# Substitutions in a minibinder against a Methanoregula PIN domain protein

The binder covered several helices and an adjoining loop of its target, a putative nucleic acid-binding protein from Methanoregula that contains a PIN domain. This surface mixed hydrophobic side chains with acidic ones and with exposed backbone.

Target sequence: MPEFSSCVIDTSVIIKALFSPSRKNAGVTYSRELKTHHSCIALLAALDDHGIEVILPRCGLIEIAAVSIRLSNSHNSKDICNEVENSYTLVPEDRVYETAMTIALDEGCPGFDTYFLALAELKSVPLFTDDAGMFRICQRRSIAAWLIRDLDPESLFTR

The starting minibinder had 92 residues: MREKTELEKEYEEDRERMKKLLEESKKELESNPDPDPEKVRRLFNRMLEIADKYLTLSEASQMNFLVRGAYRRAEKNYGKISEEFDKLLRNL

Both the structures and the binding outcomes were computational estimates, and none was measured. Each variant carried one or two binder substitutions and was compared with the template, the best design up to that point.

## Gln62→Arg/Ala70→Leu

In the binder's third helix, Gln62 hydrogen-bonded to target Asn76 and the Leu18 backbone while resting against Leu18, Phe19 and Ile80. Binder Ala70 only grazed target Glu83.

The variant scored below the template and had no reliable docked structure. Arginine may have fitted poorly where glutamine's neutral amide had bonded, although the leucine could also have contributed.

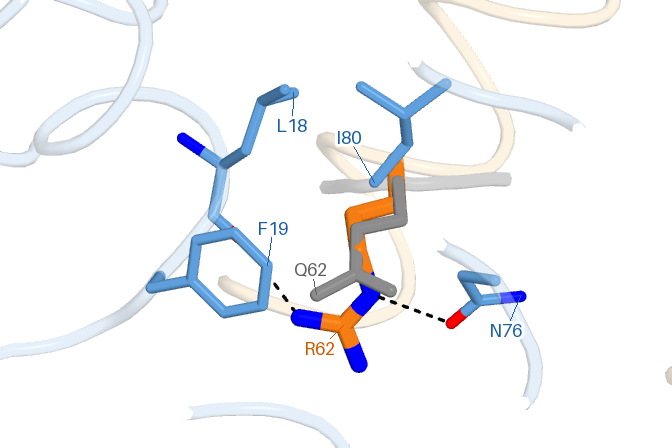
Gln62→Arg is shown with the old side chain gray, the new one orange, and target Leu18, Phe19, Asn76 and Ile80 blue. These views use one predicted model apiece and draw its polar contacts as dashes; the text goes by what most predictions agree on, which may be fewer bonds.

## Ser61→Ile/Arg68→His

On the same helix, Ser61 touched target Leu18. Binder Arg68 formed salt bridges with target Asp48 and Asp49, lay against Ala45 and hydrogen-bonded to its backbone.

The pair was predicted to be deleterious, and the binder's placement became uncertain. Histidine, shorter and mostly uncharged, probably could not bridge both aspartates.

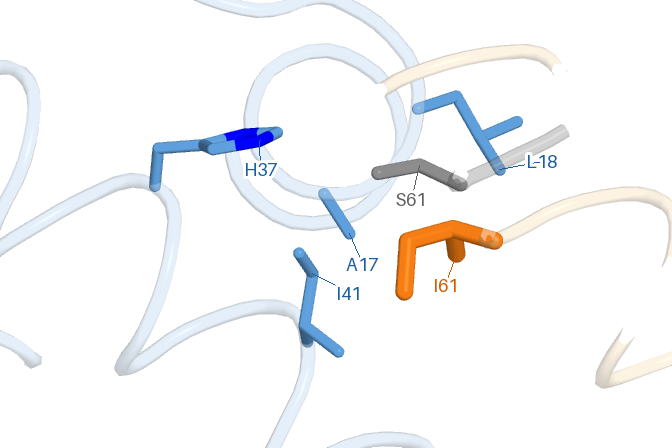
Ser61→Ile is overlaid on the template's pose beside target Ala17, Leu18, His37 and Ile41.

## Gln62→Gly/Leu66→Tyr

Binder Gln62 reached between target Leu18 and Asn76, and Leu66, one turn along, lay against target Asp79 and Glu83.

The calculation disfavored this variant and found no dependable binding mode. Losing the glutamine side chain, adding a bulky ring, or both could have been responsible.

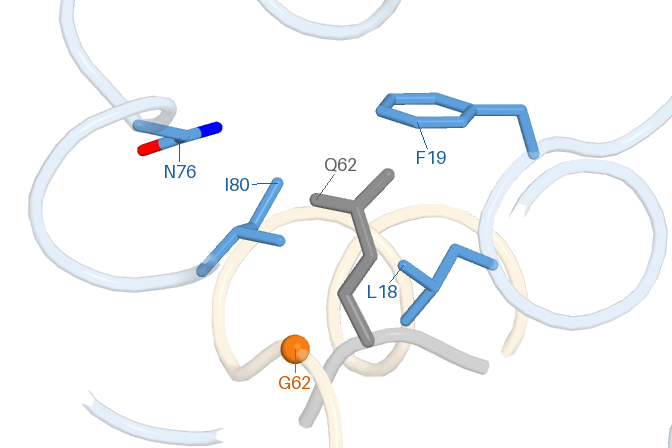
Gln62→Gly is shown with target Leu18, Phe19, Asn76 and Ile80.

## Leu57→Asp/Phe65→Tyr

Leu57, in the binder loop before the third helix, contacted target Ser20. Binder Phe65 sat among target Leu18, Glu83, Val84 and Tyr88.

The change was predicted to be neutral, so the template was retained. Asp57 only brushed target Ser20, while Tyr65 traded target Val84 for Leu44 and added a hydrogen bond to Tyr88. The site seemed to accept either ring, though opposing effects may have cancelled.

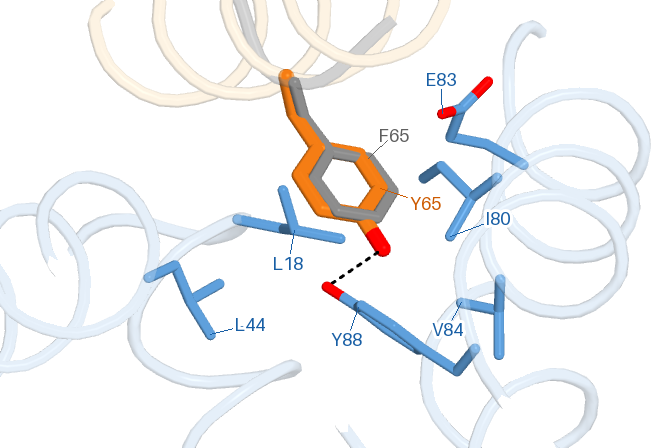
Phe65→Tyr appears among target Leu18, Leu44, Ile80, Glu83, Val84 and Tyr88.

## Gln62→Ser

This single substitution shortened the binder side chain that contacted target Leu18, Phe19, Asn76 and Ile80.

It came out behind in the prediction, without a trustworthy pose. With nothing else changed, polarity alone appeared insufficient at position 62, where glutamine's reach probably mattered too.

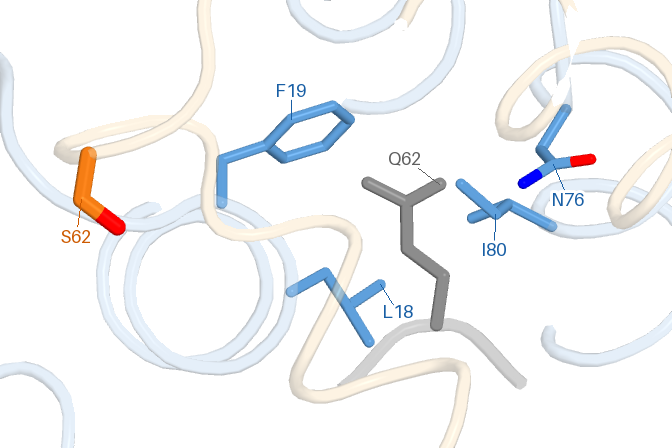
Gln62→Ser is overlaid on the template's pose near target Leu18, Phe19, Asn76 and Ile80.

## Arg68→Tyr/Glu84→Val

Binder Arg68 paired with target Asp48 and Asp49, whereas Glu84, in the binder's fourth helix, sat near the like charge of target Asp79.

The variant scored below the template, and its docking was unresolved. Any relief of repulsion was probably outweighed by the loss of arginine's salt bridges.

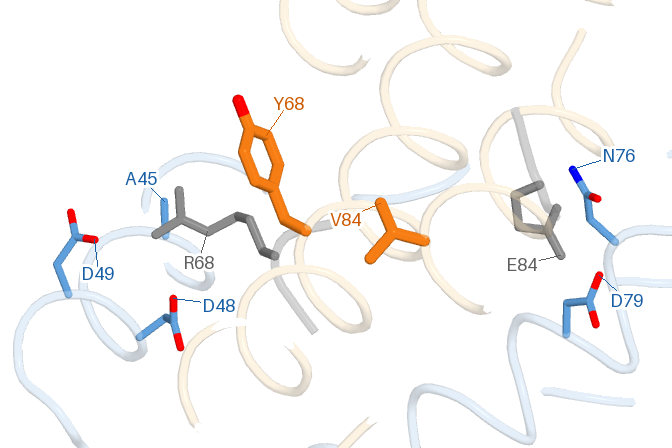
Arg68→Tyr/Glu84→Val is shown with target Ala45, Asp48, Asp49, Asn76 and Asp79.

## Arg68→Lys/Arg73→Glu

Both binder arginines faced acidic partners: Arg68 met target Asp48 and Asp49, and Arg73 met target Glu83, along with Asn86 and Ser87.

The combination was disfavored by the calculation, which could not place it reliably. Glutamate likely repelled target Glu83, so whether lysine alone could replace Arg68 remained open.

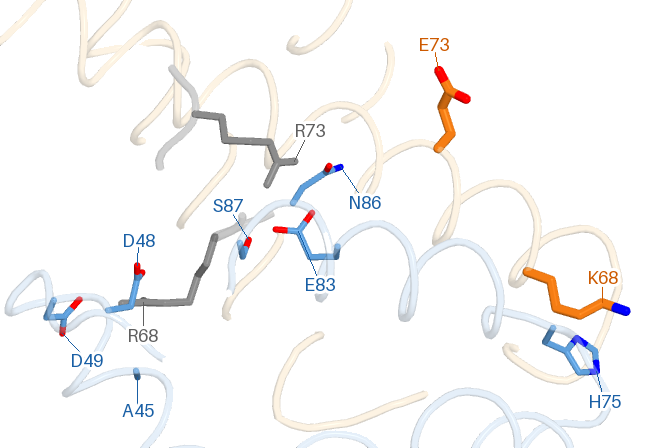
Arg68→Lys/Arg73→Glu is overlaid on the template's pose with target Ala45, Asp48, Asp49, His75, Glu83, Asn86 and Ser87.

## Ser58→Gly/Asn64→Ile

At the start of the binder's third helix, Ser58 hydrogen-bonded to the side chain and backbone of target Ser20. Binder Asn64 had no persistent target contact.

This variant came out far ahead in the prediction and became the template. Gly58 bonded to target Ser20 through its backbone, while Ile64 still lacked a steady partner. In the binder loop, Leu55 gained contacts with target His37 and Ile41, and Thr56 with Leu34, as some packing on target Leu18, Phe19 and Ser20 disappeared. The loop may have settled differently, but neither substitution could be credited alone.

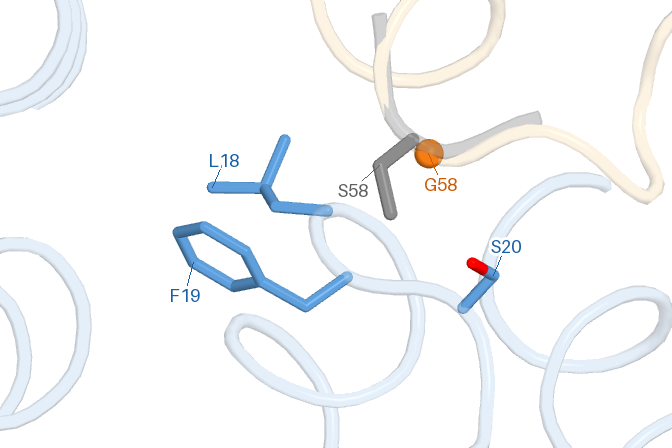
Ser58→Gly appears beside target Leu18, Phe19 and Ser20.

## Arg68→Glu/Arg90→Met

In the new template, binder Arg68 still bridged target Asp48 and Asp49. Binder Arg90 paired with target Asp79 and touched His75.

The substitutions were predicted to be strongly deleterious, and no credible complex emerged. Removing two positive charges and putting a carboxylate beside the aspartates probably turned attraction into repulsion.

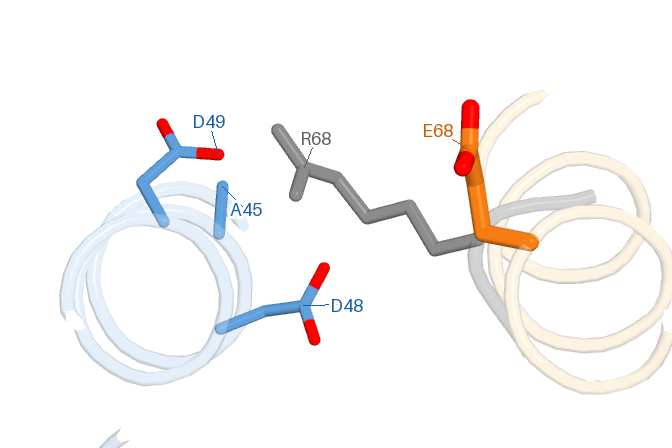
Arg68→Glu is shown with target Ala45, Asp48 and Asp49.

## Thr56→Lys/Gln62→Val

Binder Thr56 rested on target Leu34. Binder Gln62 contacted target Leu18 and Ile80 and bonded to the Leu18 backbone.

The variant scored below the template. Val62 kept the packing but lost the hydrogen bond, Lys56 found no stable partner, and binder Leu55 lost its backbone bond to target His37. Hydrophobic contact at position 62 apparently did not offset these losses.

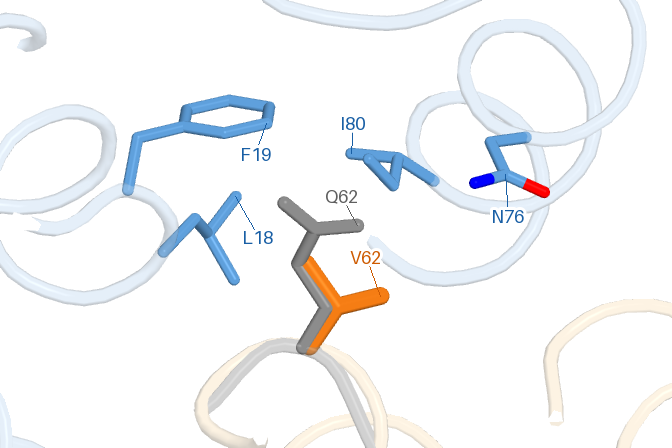
Gln62→Val appears among target Leu18, Phe19, Asn76 and Ile80.

## Arg68→His/Lys87→Glu

Binder Arg68 formed salt bridges with target Asp48 and Asp49, as binder Lys87 did with target Glu83.

This pair fell far behind in the prediction and gave no reliable pose. Both substitutions likely eroded the charge match with the acidic surface.

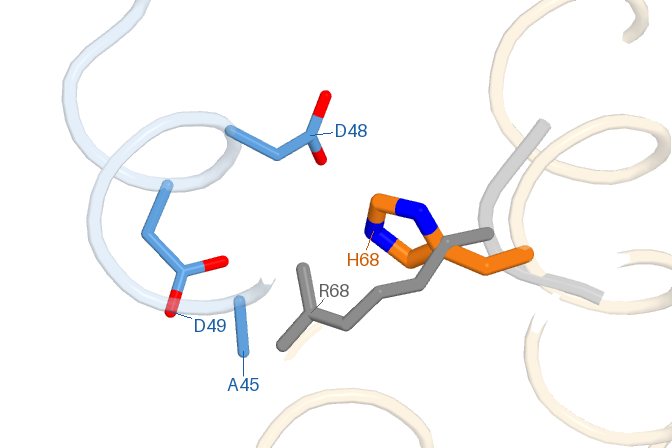
Arg68→His is shown beside target Ala45, Asp48 and Asp49.

## Leu55→Tyr

In the binder loop, Leu55 lay against target His38 and Ile41, with its backbone hydrogen-bonded to His37.

The calculation strongly favored tyrosine, which was carried forward. Tyr55 kept those contacts and added packing against target His37. Binder Thr56 gained a backbone bond to target Ser20, and binder Gln62 and Ile64 now touched target Phe19 and Ile41, respectively. The broad ring probably covered this patch more fully and steadied its neighbors.

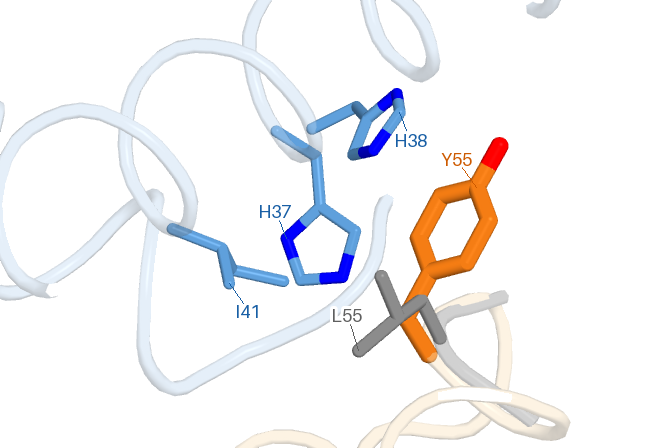
Leu55→Tyr is shown with target His37, His38 and Ile41.

## Leu7→Glu/Leu57→Phe

Leu7, in the binder's first helix, had no lasting target contact, and binder Leu57 only skimmed target Ser20.

The variant scored far below the template. Phe57 lay against target Arg23, which Glu7 just reached. Binder Ser61 gained contacts, but Tyr55 stopped packing against target His37, and Ile64 left target Ile41. That rearrangement may have been costly, or glutamate may have disturbed the binder's own fold.

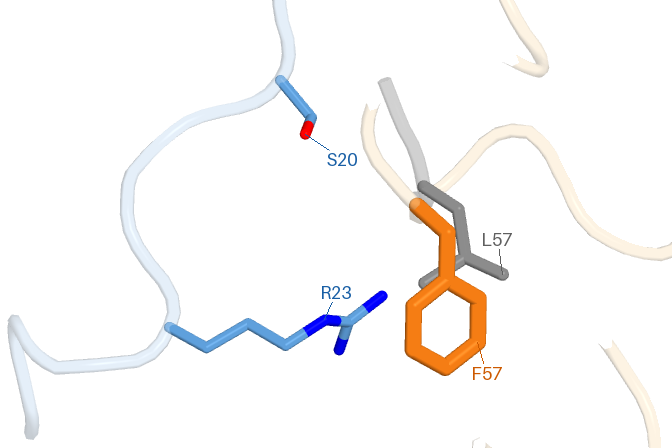
Leu57→Phe appears beside target Ser20 and Arg23.

## Gly69→Leu/Lys87→Glu

Gly69, in the binder's third helix, made only faint contact with target Glu83 and Ser87. Binder Lys87 paired with the same glutamate.

The calculation strongly disfavored the variant and left its position undefined. Crowding by leucine and repulsion between glutamates were both plausible causes.

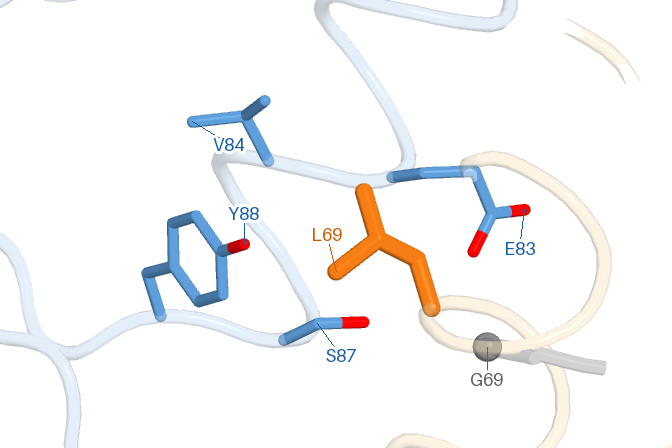
Gly69→Leu is shown with target Glu83, Val84, Ser87 and Tyr88.

## Gly58→Phe/Arg73→Leu

The backbone of binder Gly58 bonded to target Ser20, while binder Arg73 formed a salt bridge with target Glu83.

This variant came out far behind in the prediction. Phe58 kept the bond and reached target Phe19, Leu71 and Ser72, but Leu73 merely grazed Asn86. Binder Glu84 now lay near target Glu83, and Tyr55 lost its packing against target His37. The added hydrophobic contact seemingly could not repay these costs.

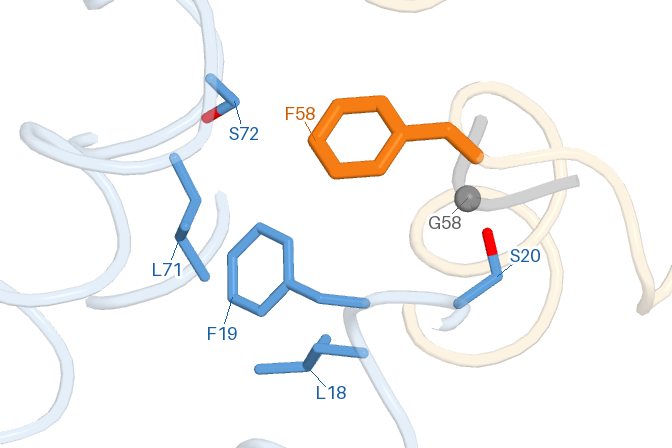
Gly58→Phe appears among target Leu18, Phe19, Ser20, Leu71 and Ser72.

## Leu57→Val/Lys87→Thr

Binder Leu57 lightly touched target Ser20, and binder Lys87 offered a positive charge to target Glu83.

The pair was predicted to be strongly deleterious. Val57 had no steady contact, and Thr87 rested on target Asp79 without a salt bridge. Binder Arg90 gained target His75, while Ile64 lost target Ile41. The missing charge pair was a likely contributor.

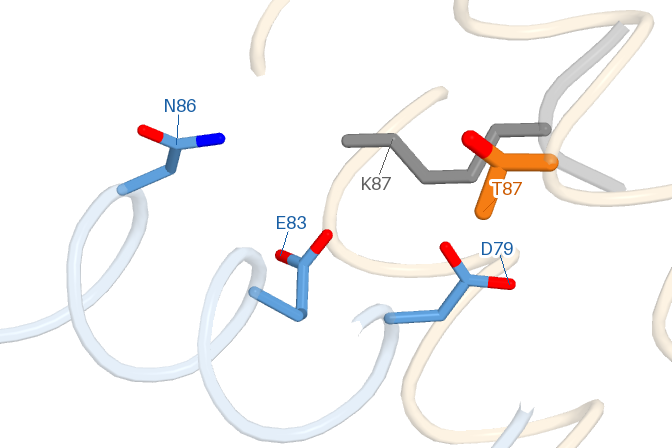
Lys87→Thr is shown with target Asp79, Glu83 and Asn86.

## Leu57→Phe/Gly58→Ser

Both binder positions faced target Ser20, Leu57 through a glancing contact and Gly58 through a backbone hydrogen bond.

The combination was predicted to be beneficial and became the template. Ser58 kept that bond, added others to the side chain and backbone of target Ser20, and touched Phe19. Phe57 only brushed target Ser20 and Arg23. Binder Lys87 gained contact with target Asp79, while Gln62 lost its bond to target Asn76. The restored hydroxyl offered a plausible explanation, although its effect was not isolated.

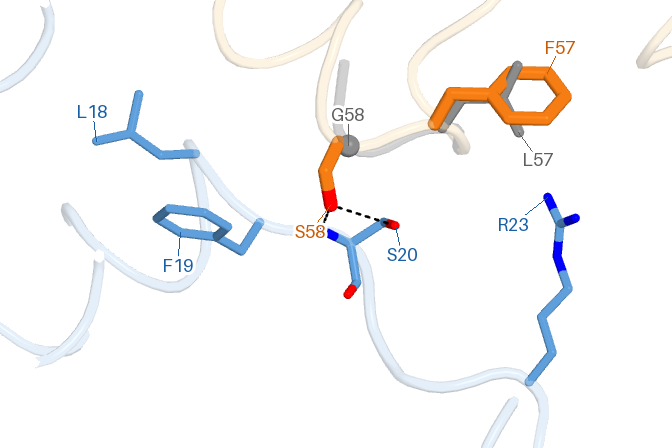
Leu57→Phe/Gly58→Ser appears beside target Leu18, Phe19, Ser20 and Arg23.

## Gly69→Ala

This substitution added one methyl group where binder Gly69 just reached target Glu83 and Ser87.

It scored far below the template. Ala69 packed against target Glu83, and binder Gln62 and Arg68 gained contacts, but binder Arg72 lost its hydrogen bond to target Ser87. These shifts hardly explained so large a drop; the helix may have needed glycine to approach closely.

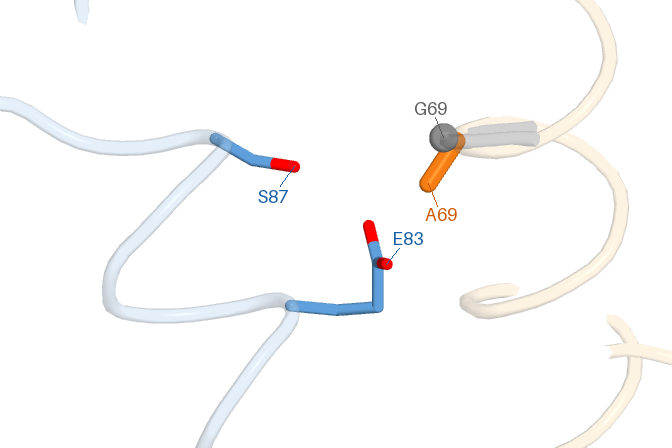
Gly69→Ala is shown with target Glu83 and Ser87.

## What the predictions favored against this target

The best design carried Leu55→Tyr/Leu57→Phe/Asn64→Ile, with position 58 returned to serine. It scored far above the starting design, and its interface was predicted with confidence.

Final sequence: MREKTELEKEYEEDRERMKKLLEESKKELESNPDPDPEKVRRLFNRMLEIADKYYTFSEASQMIFLVRGAYRRAEKNYGKISEEFDKLLRNL

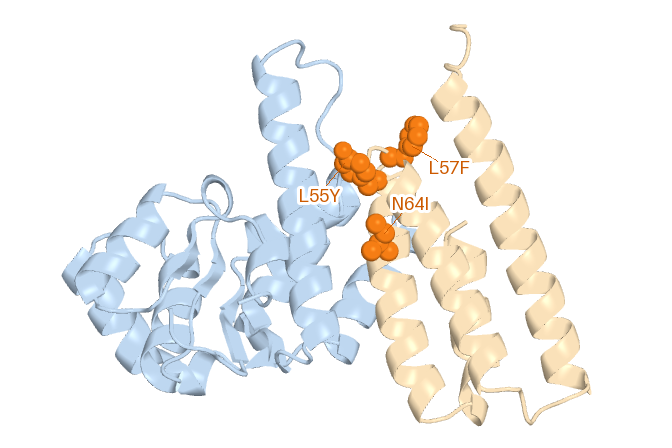
The whole final complex is shown with the target pale blue, the binder pale orange, and side chains that differ from the start as orange spheres.

In the binder loop, the predictions favored Tyr55 against target Leu34, His37, His38 and Ile41, the only gain traced to a single substitution. Binder Thr56 and Ile64 shared this patch. Beside the target's Leu18 to Ser20 segment, they favored a small residue at binder position 58, either glycine or serine depending on context, and glutamine at 62, which combined packing with a bond to the target backbone. Binder Phe65 covered the hydrophobic surface around target Leu18, Val84 and Tyr88, where tyrosine also seemed tolerated. The value of binder Phe57 remained uncertain, since it appeared in both a favored and a disfavored pair.

Against target Asp48, Asp49, Asp79 and Glu83, the predictions favored long, positive side chains, supplied by binder Arg68, Arg72, Arg73, Lys87 and Arg90. Arg72 was never varied, and the others were changed only in paired substitutions, but every such variant fell behind. For predicted binding, the changes to avoid were removing or reversing these charges, replacing Gln62, and adding even a methyl group at Gly69.